# Designing a minibinder for a MaoC-like protein

The target is a MaoC-like domain-containing protein from Pseudomonadota.

Target sequence: MSAPGISPAAPPDAFVGASLGTDVLHLSLQRLVMVAGANRDFAPAHSDSEAARQGGAPAAFADVIFVFALFERLLMQWSGPRGRITRMGPLKIKDFLICGQDVSSTGTIESVRSVPGPDGVPWGEVMAKITLSQPDGREPVSGSATILVPRARGADT

Starting binder sequence: MSKESKEILERHQKAFDKFMKEFEKELDKAKHLKDKDGKPYLQINMPIEGFLEFVDALDDVIEEFE

Folding the sequences together gives this model.
């Protein structure tokens, strides 16, 4: 039941089992090349599909920093701008995140607890499982993250 | 290159340098492990210091040059 006047910045409902939603990004080679260059990661597999294939991947693939950035985007999209990511990891990177396809990120809340907030009122500490998948059915990355949200309703309601 | 594009790249460079100082420590700690099926994976954590500023700067680069 929605409250009248809820702004886009309203805190999300956080409870065990809730979804973080899904964020989808098309992983173009151009995007991989721009990110790898900006991050000074000159390993050829991040910009050259033939080099990636010689190393066992089917095409060019994302670097590790890009993987973390995808999860940051998911978490901030879910929490809104007042959310504060306090931990991202451990991540398990078990396969290549391949260009030329979409990548989907999502997560599920595993725990919520009340913690002292930076503004003197309680905040919700949300721990979530997070994953990346691609349309070819692979799940190249999984892991966990913790994010603080103001006035999140935890298990104590 | 426009002035705006140069400023976006400069901001990213500063945020990247600050972040990479801490991220290199996490790369040194990263573990190469095997799952229950014997398949290899990399286990790694993210240092939070400077991370949000760095990712914001990275997002600006992606948007400017996509």

Nothing here is measured: all structures and outcomes are computed predictions.

## 1. I48→F

Does I48→F hurt binding? No, predicted binding is essentially unchanged. In the binder's second helix, I48 rests against target I85 and T86. Phenylalanine keeps both and reaches target R87, but the extra contact brings no clear benefit. The starting sequence remains the working design.

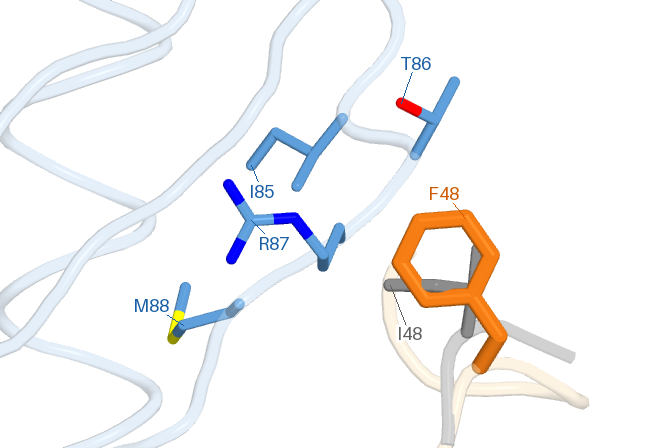
I48→F beside target I85, T86, R87 and M88, with the old side chain gray, the new one orange and target residues blue. Dashes in these pictures mark polar contacts in a single prediction; the text follows the consensus of the predictions, so the two can differ.

## 2. M46→D

Does the M46→D variant hold the target more tightly? Seemingly not; its predicted grip loosens, and it is dropped. Binder loop residue M46 lies against target F68 and M88 and shares a backbone hydrogen bond with the latter. The variant cannot be placed reliably, plausibly because a charge suits these nonpolar neighbors poorly.

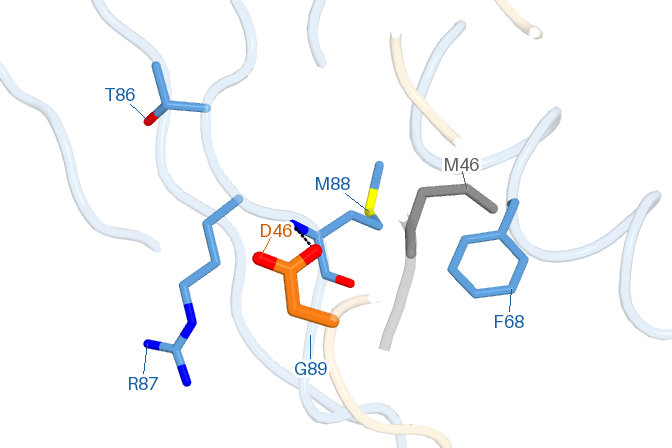
M46→D with target F68, T86, R87, M88 and G89.

## 3. H12→Y + I44→L

Is binding diminished in the H12→Y + I44→L variant? No; it is predicted to be enhanced, and this becomes the working design. In the first helix, tyrosine keeps histidine's contacts with target A38 and N39 and adds hydrogen bonds to their backbones. In the second strand, leucine trades target V64 and F68 for I93 while keeping the backbone bond to target L91. Either mutation could be responsible.

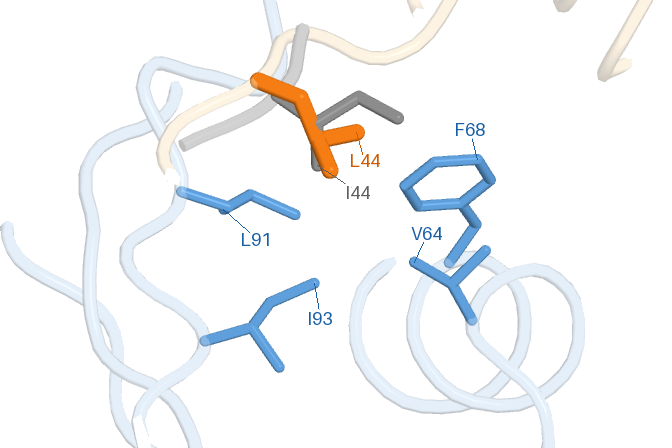
I44→L among target V64, F68, L91 and I93.

## 4. D17→Y + M46→K

Is D17→Y + M46→K likely to harm binding? Yes, it is predicted to be very harmful, and both mutations are discarded. Binder D17 has no lasting target contact, whereas M46 meets target F68 and M88. Suspicion falls on the charge at 46, though there is no dependable structure to confirm it.

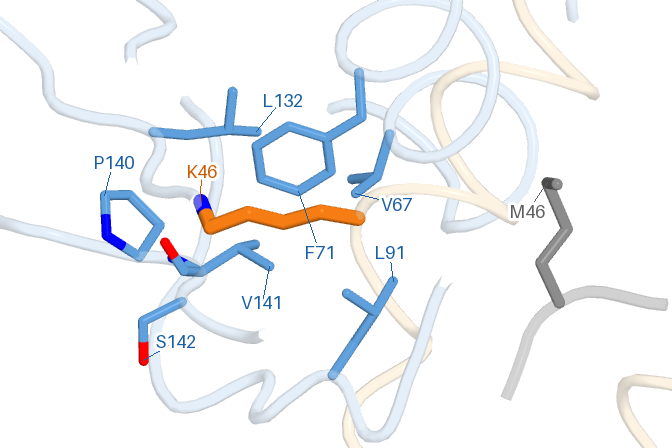
M46→K overlaid on the earlier design's pose, with target residues including V67, F71 and L91.

## 5. Y12→I + Y41→I + M46→Y + V61→A

Does Y12→I + Y41→I + M46→Y + V61→A hurt binding? Yes, it badly hurts predicted binding, and none is kept. The binder's placement becomes uncertain. Isoleucine cannot make Y12's hydrogen bonds, and tyrosine at 46 may crowd target F68 and M88. Binder Y41 normally lies along target K92 and K94, and binder V61 grazes target A38, so there are several possible causes.

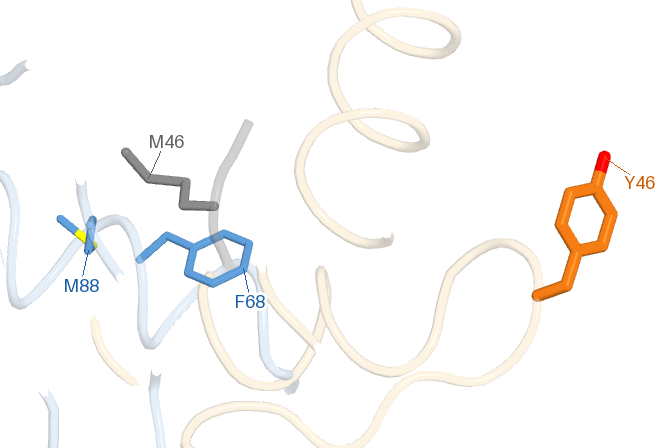
M46→Y overlaid on the earlier design's pose, beside target F68 and M88.

## 6. L42→F

Does the L42→F variant hold on more tightly? Seemingly not; its modelled grip stays similar, and leucine remains. Either residue forms a backbone hydrogen bond with target I93. The ring adds packing against that residue, but the backbone pairing may be what matters here.

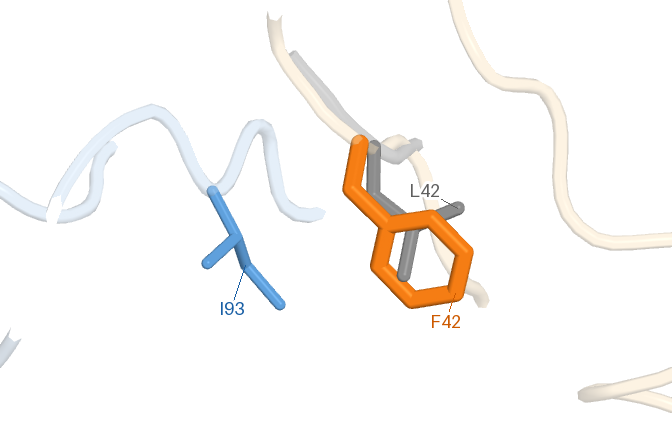
L42→F next to target I93.

## 7. P47→L

Is binding diminished in the P47→L variant? Yes, greatly diminished in the prediction, so proline stays. Binder P47 only brushes target F68, and the variant has no trustworthy pose, so contacts do not explain the loss. Proline's rigid backbone may shape the loop leading into the second helix.

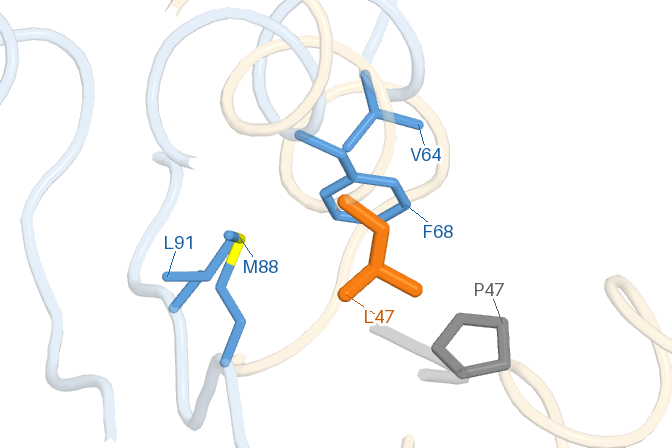
P47→L overlaid on the earlier design's pose, with target V64, F68, M88 and L91.

## 8. F19→S + Y41→F + Q43→F + L44→D

Is F19→S + Y41→F + Q43→F + L44→D likely to be harmful? Yes, severe harm to binding is predicted, and the variant is dropped. No reliable complex emerges. Binder F19 ordinarily covers target I65 and F68, and binder L44 meets target I93, so polar replacements probably sacrifice hydrophobic packing. The mutations at 41 and 43, near target K92, K94 and P90, may also contribute.

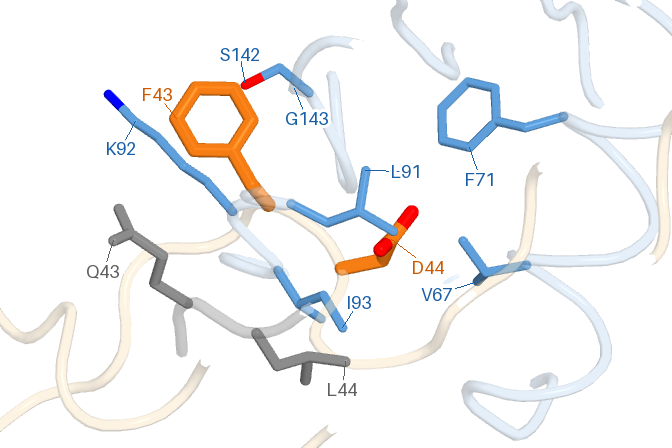
L44→D + Q43→F overlaid on the earlier design's pose, with target residues including L91, K92 and I93.

## 9. M46→V

Does M46→V hurt binding? No, it helps predicted binding greatly and enters the working design. Valine preserves methionine's contacts with target F68 and M88, including the backbone bond, and adds target L91. Binder I48 also shifts from target R87 to M88. A compact, branched hydrophobic side chain appears to fit this spot better than a long, flexible one.

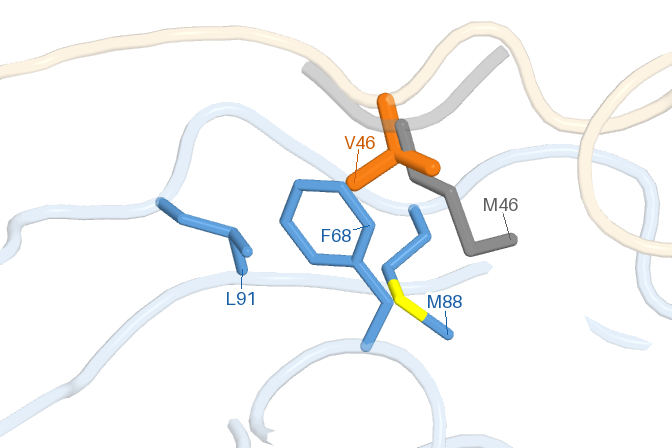
M46→V among target F68, M88 and L91.

## 10. Q13→S + V46→F

Does the Q13→S + V46→F variant hold the target more tightly? Seemingly not; its predicted grip loosens sharply, and it is set aside. Binder position 13 skims target R40 either way. Phenylalanine at 46 keeps target F68 and M88 but loses L91, and binder I48 loses target M88. This suggests that size matters at 46 as well as hydrophobicity, although the mutation is not isolated.

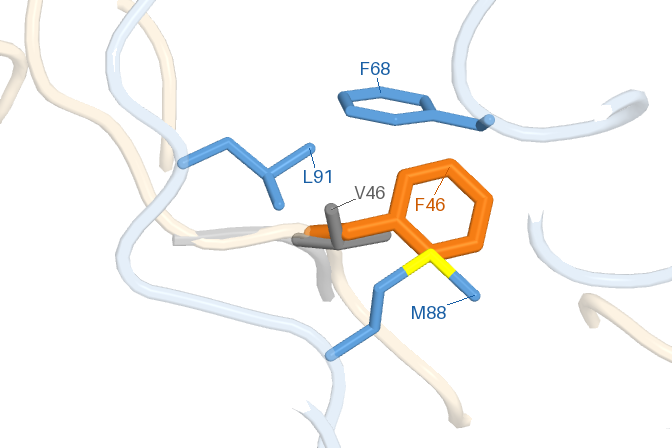
V46→F with target F68, M88 and L91.

## 11. L42→F + F54→Y

Is binding diminished in the L42→F + F54→Y variant? No, computed binding is undiminished but no better, so neither is kept. Binder F42 again leans on target I93. Tyrosine at 54 replaces glancing contacts with hydrogen bonds to target N39 and the A38 backbone. These may only repay the cost of taking polar groups out of water.

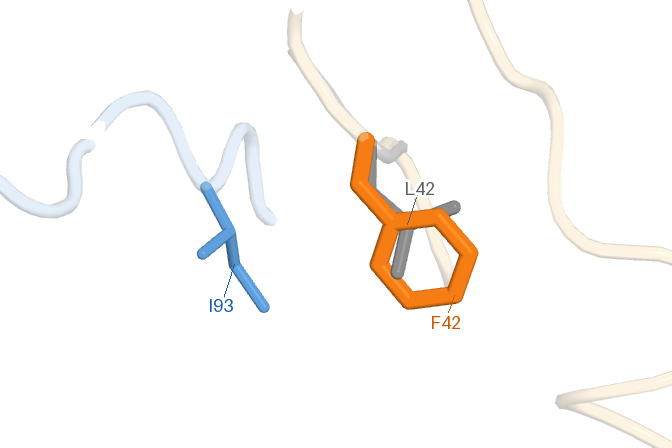
L42→F beside target I93.

## 12. Y12→F + F16→H + L44→I + V55→S

Is Y12→F + F16→H + L44→I + V55→S likely to harm binding? No, it is expected to be neutral, and the working design stands. Binder position 12 loses its hydrogen bond to target A38, and 44 loses its current packing against target F68 and I93. Meanwhile, the new histidine bonds to the backbone of target N39, and the serine to target E72. Gains and losses may cancel.

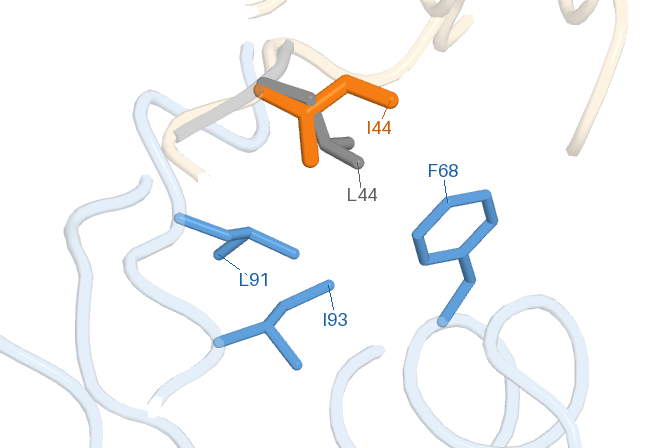
L44→I with target F68, L91 and I93.

## 13. F23→Y + L52→P

Does F23→Y + L52→P hurt binding? Yes, it hurts predicted binding and is discarded. Tyrosine at 23 retains target I65 and F68 but loses V64, while proline gives up leucine's contact with target I85. A hydroxyl may be unwelcome on that nonpolar surface, and proline can distort a helix.

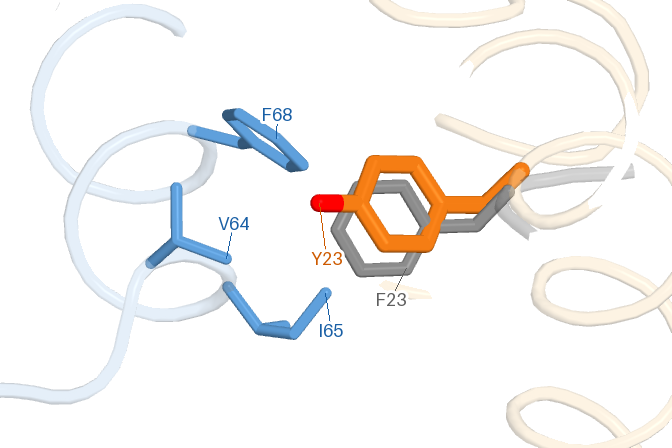
F23→Y against target V64, I65 and F68.

## 14. Y12→I + V46→K

Does the Y12→I + V46→K variant hold on more tightly? Seemingly not; its modelled grip is far looser, and it is dropped. Its position on the target is unresolved. Isoleucine cannot replace tyrosine's hydrogen bond to target A38, and lysine puts a charge where valine meets target F68, M88 and L91, echoing the earlier charged variants at 46.

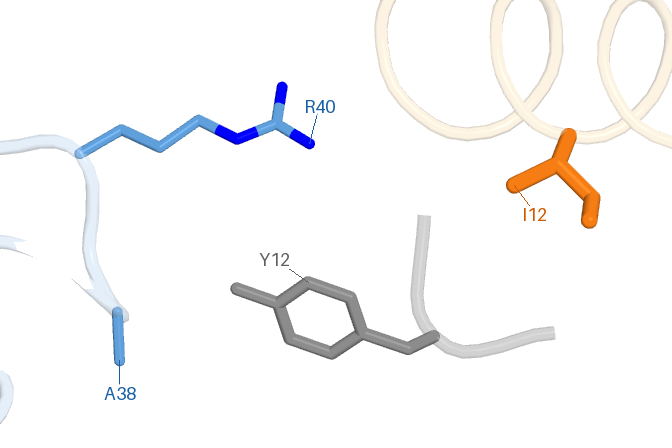
Y12→I overlaid on the earlier design's pose, near target A38 and R40.

## 15. L44→I

Is binding diminished in the L44→I variant? Yes, predicted binding is diminished, so leucine stays. The backbone bond to target L91 survives, but packing against target F68 and I93 disappears. Leucine branches farther from the backbone, which seems to give it the necessary reach. This reversal supports a role for I44→L in variant 3.

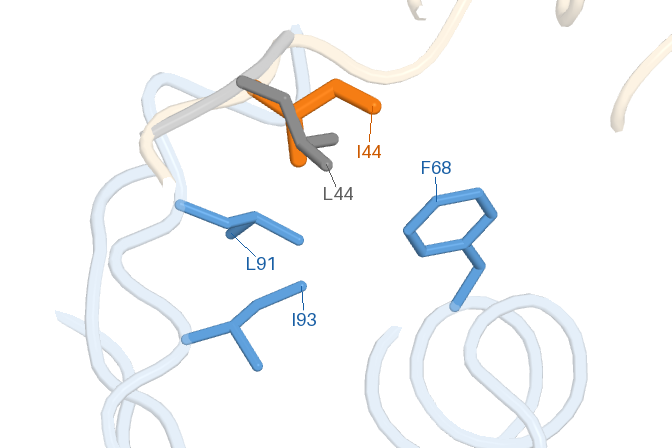
L44→I beside target F68, L91 and I93.

## 16. F16→H + Y41→I

Is F16→H + Y41→I likely to harm binding? No, it is predicted to be beneficial, and both join the working design. Histidine stays against target R40 and exchanges packing on target N39 for a hydrogen bond to its backbone, which phenylalanine's ring cannot form. Isoleucine retains tyrosine's contacts with target K92 and K94, and binder Q43 gains target K92. Neither mutation is tested alone.

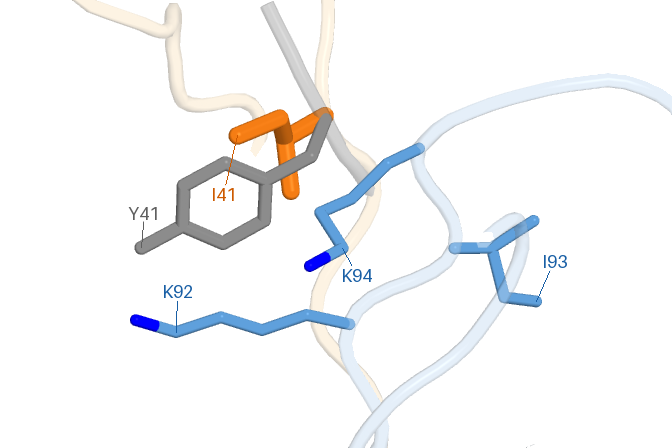
Y41→I along target K92, I93 and K94.

## 17. I62→F

Does I62→F hurt binding? No, computed binding is essentially unchanged, as is the working design. Binder I62 has no consistent target contact, and the larger ring only just reaches target A38, apparently too little to matter.

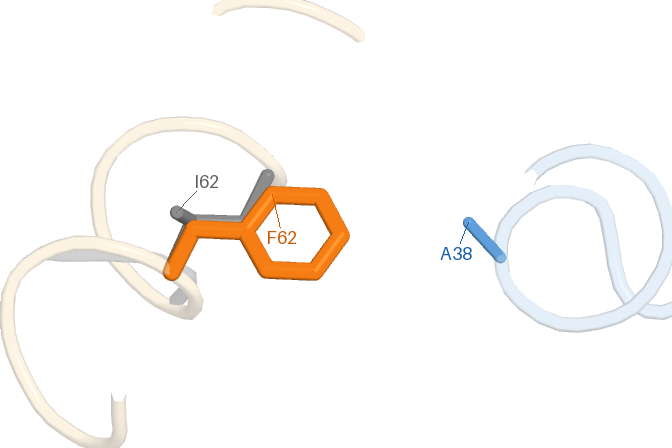
I62→F near target A38.

## 18. I8→V + V55→S + L58→V + I62→F

Does the I8→V + V55→S + L58→V + I62→F variant hold the target more tightly? Seemingly yes; its predicted grip tightens, and it becomes the working design. Serine at 55 hydrogen-bonds to target E72, where valine has no stable contact. Binder position 8 stays off the interface, 58 eases away from target A38, and 62 grazes target M34 and A38. Binder L52 and F54 gain packing on target E72 and N39, respectively, though binder D56 now sits near E72's like charge. The serine bond is a plausible contributor, but it also occurs in the neutral variant 12.

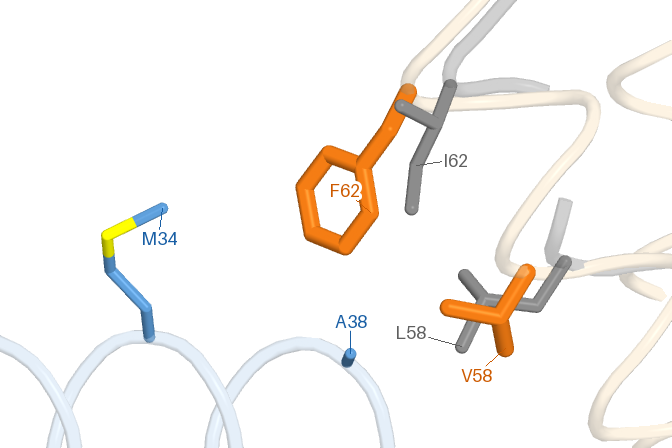
L58→V + I62→F beside target M34 and A38.

## 19. F19→I + L33→D + L42→M + I48→Q

Is binding diminished in the F19→I + L33→D + L42→M + I48→Q variant? Yes, predicted binding is much diminished, and none is kept. Binder position 19 loses target I65 and most contact with F68. Glutamine at 48 swaps packing on target I85, T86 and M88 for a hydrogen bond to the T86 backbone. Position 33 loses a faint contact with target K92, while 42 keeps target I93. The binder shifts, and its Y12 and H16 lose their bonds to the target backbone. Lost hydrophobic packing is a reasonable explanation.

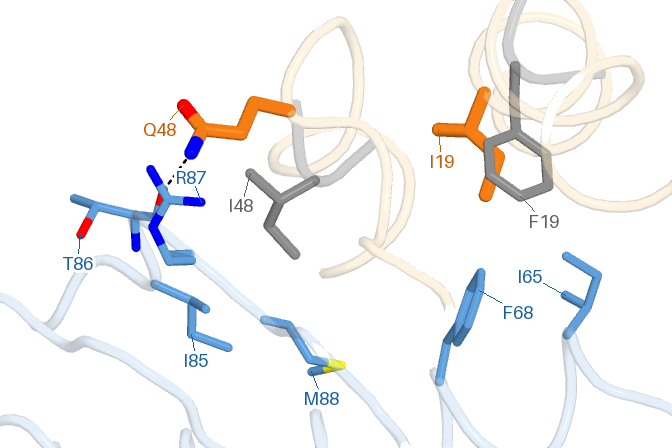
I48→Q + F19→I with target I65, F68, I85, T86, R87 and M88.

## What this target wants from a binder

The best design is variant 18, predicted to bind far better than the start. It carries I8→V + H12→Y + F16→H + Y41→I + I44→L + M46→V + V55→S + L58→V + I62→F.

Final binder sequence: MSKESKEVLERYQKAHDKFMKEFEKELDKAKHLKDKDGKPILQLNVPIEGFLEFSDAVDDVFEEFE

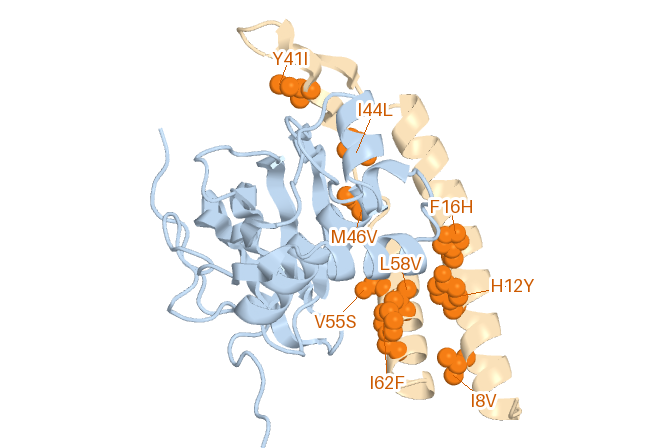
The final complex, with the target pale blue, the binder pale orange and side chains that differ from the start as orange spheres.

The predictions favor a binder whose positions 42, 44 and 46 pair their backbones with target I93, L91 and M88. Side-chain shape matters here, and the clearest preferences are valine at 46 and leucine at 44, with proline retained at 47. Hydrophobic packing surrounds this segment: binder F19, F23 and F51 cover target I65 and F68, and binder I48 and L52 meet target I85.

At the edges, the favored design uses Y12, H16 and S55 to hydrogen-bond with target A38, N39 and E72, and places isoleucine at 41 against target K92 and K94. These choices are supported only in combinations. Binder positions 42, 54 and 62 tolerate the aromatic replacements tried, without a clear gain of their own.

The predictions argue against charge or large rings at 46 and against replacing P47. With less certainty, they also disfavor proline in the middle of the contacts at 52 and polar residues at the hydrophobic positions 19, 23, 44 and 48, even when a new hydrogen bond forms.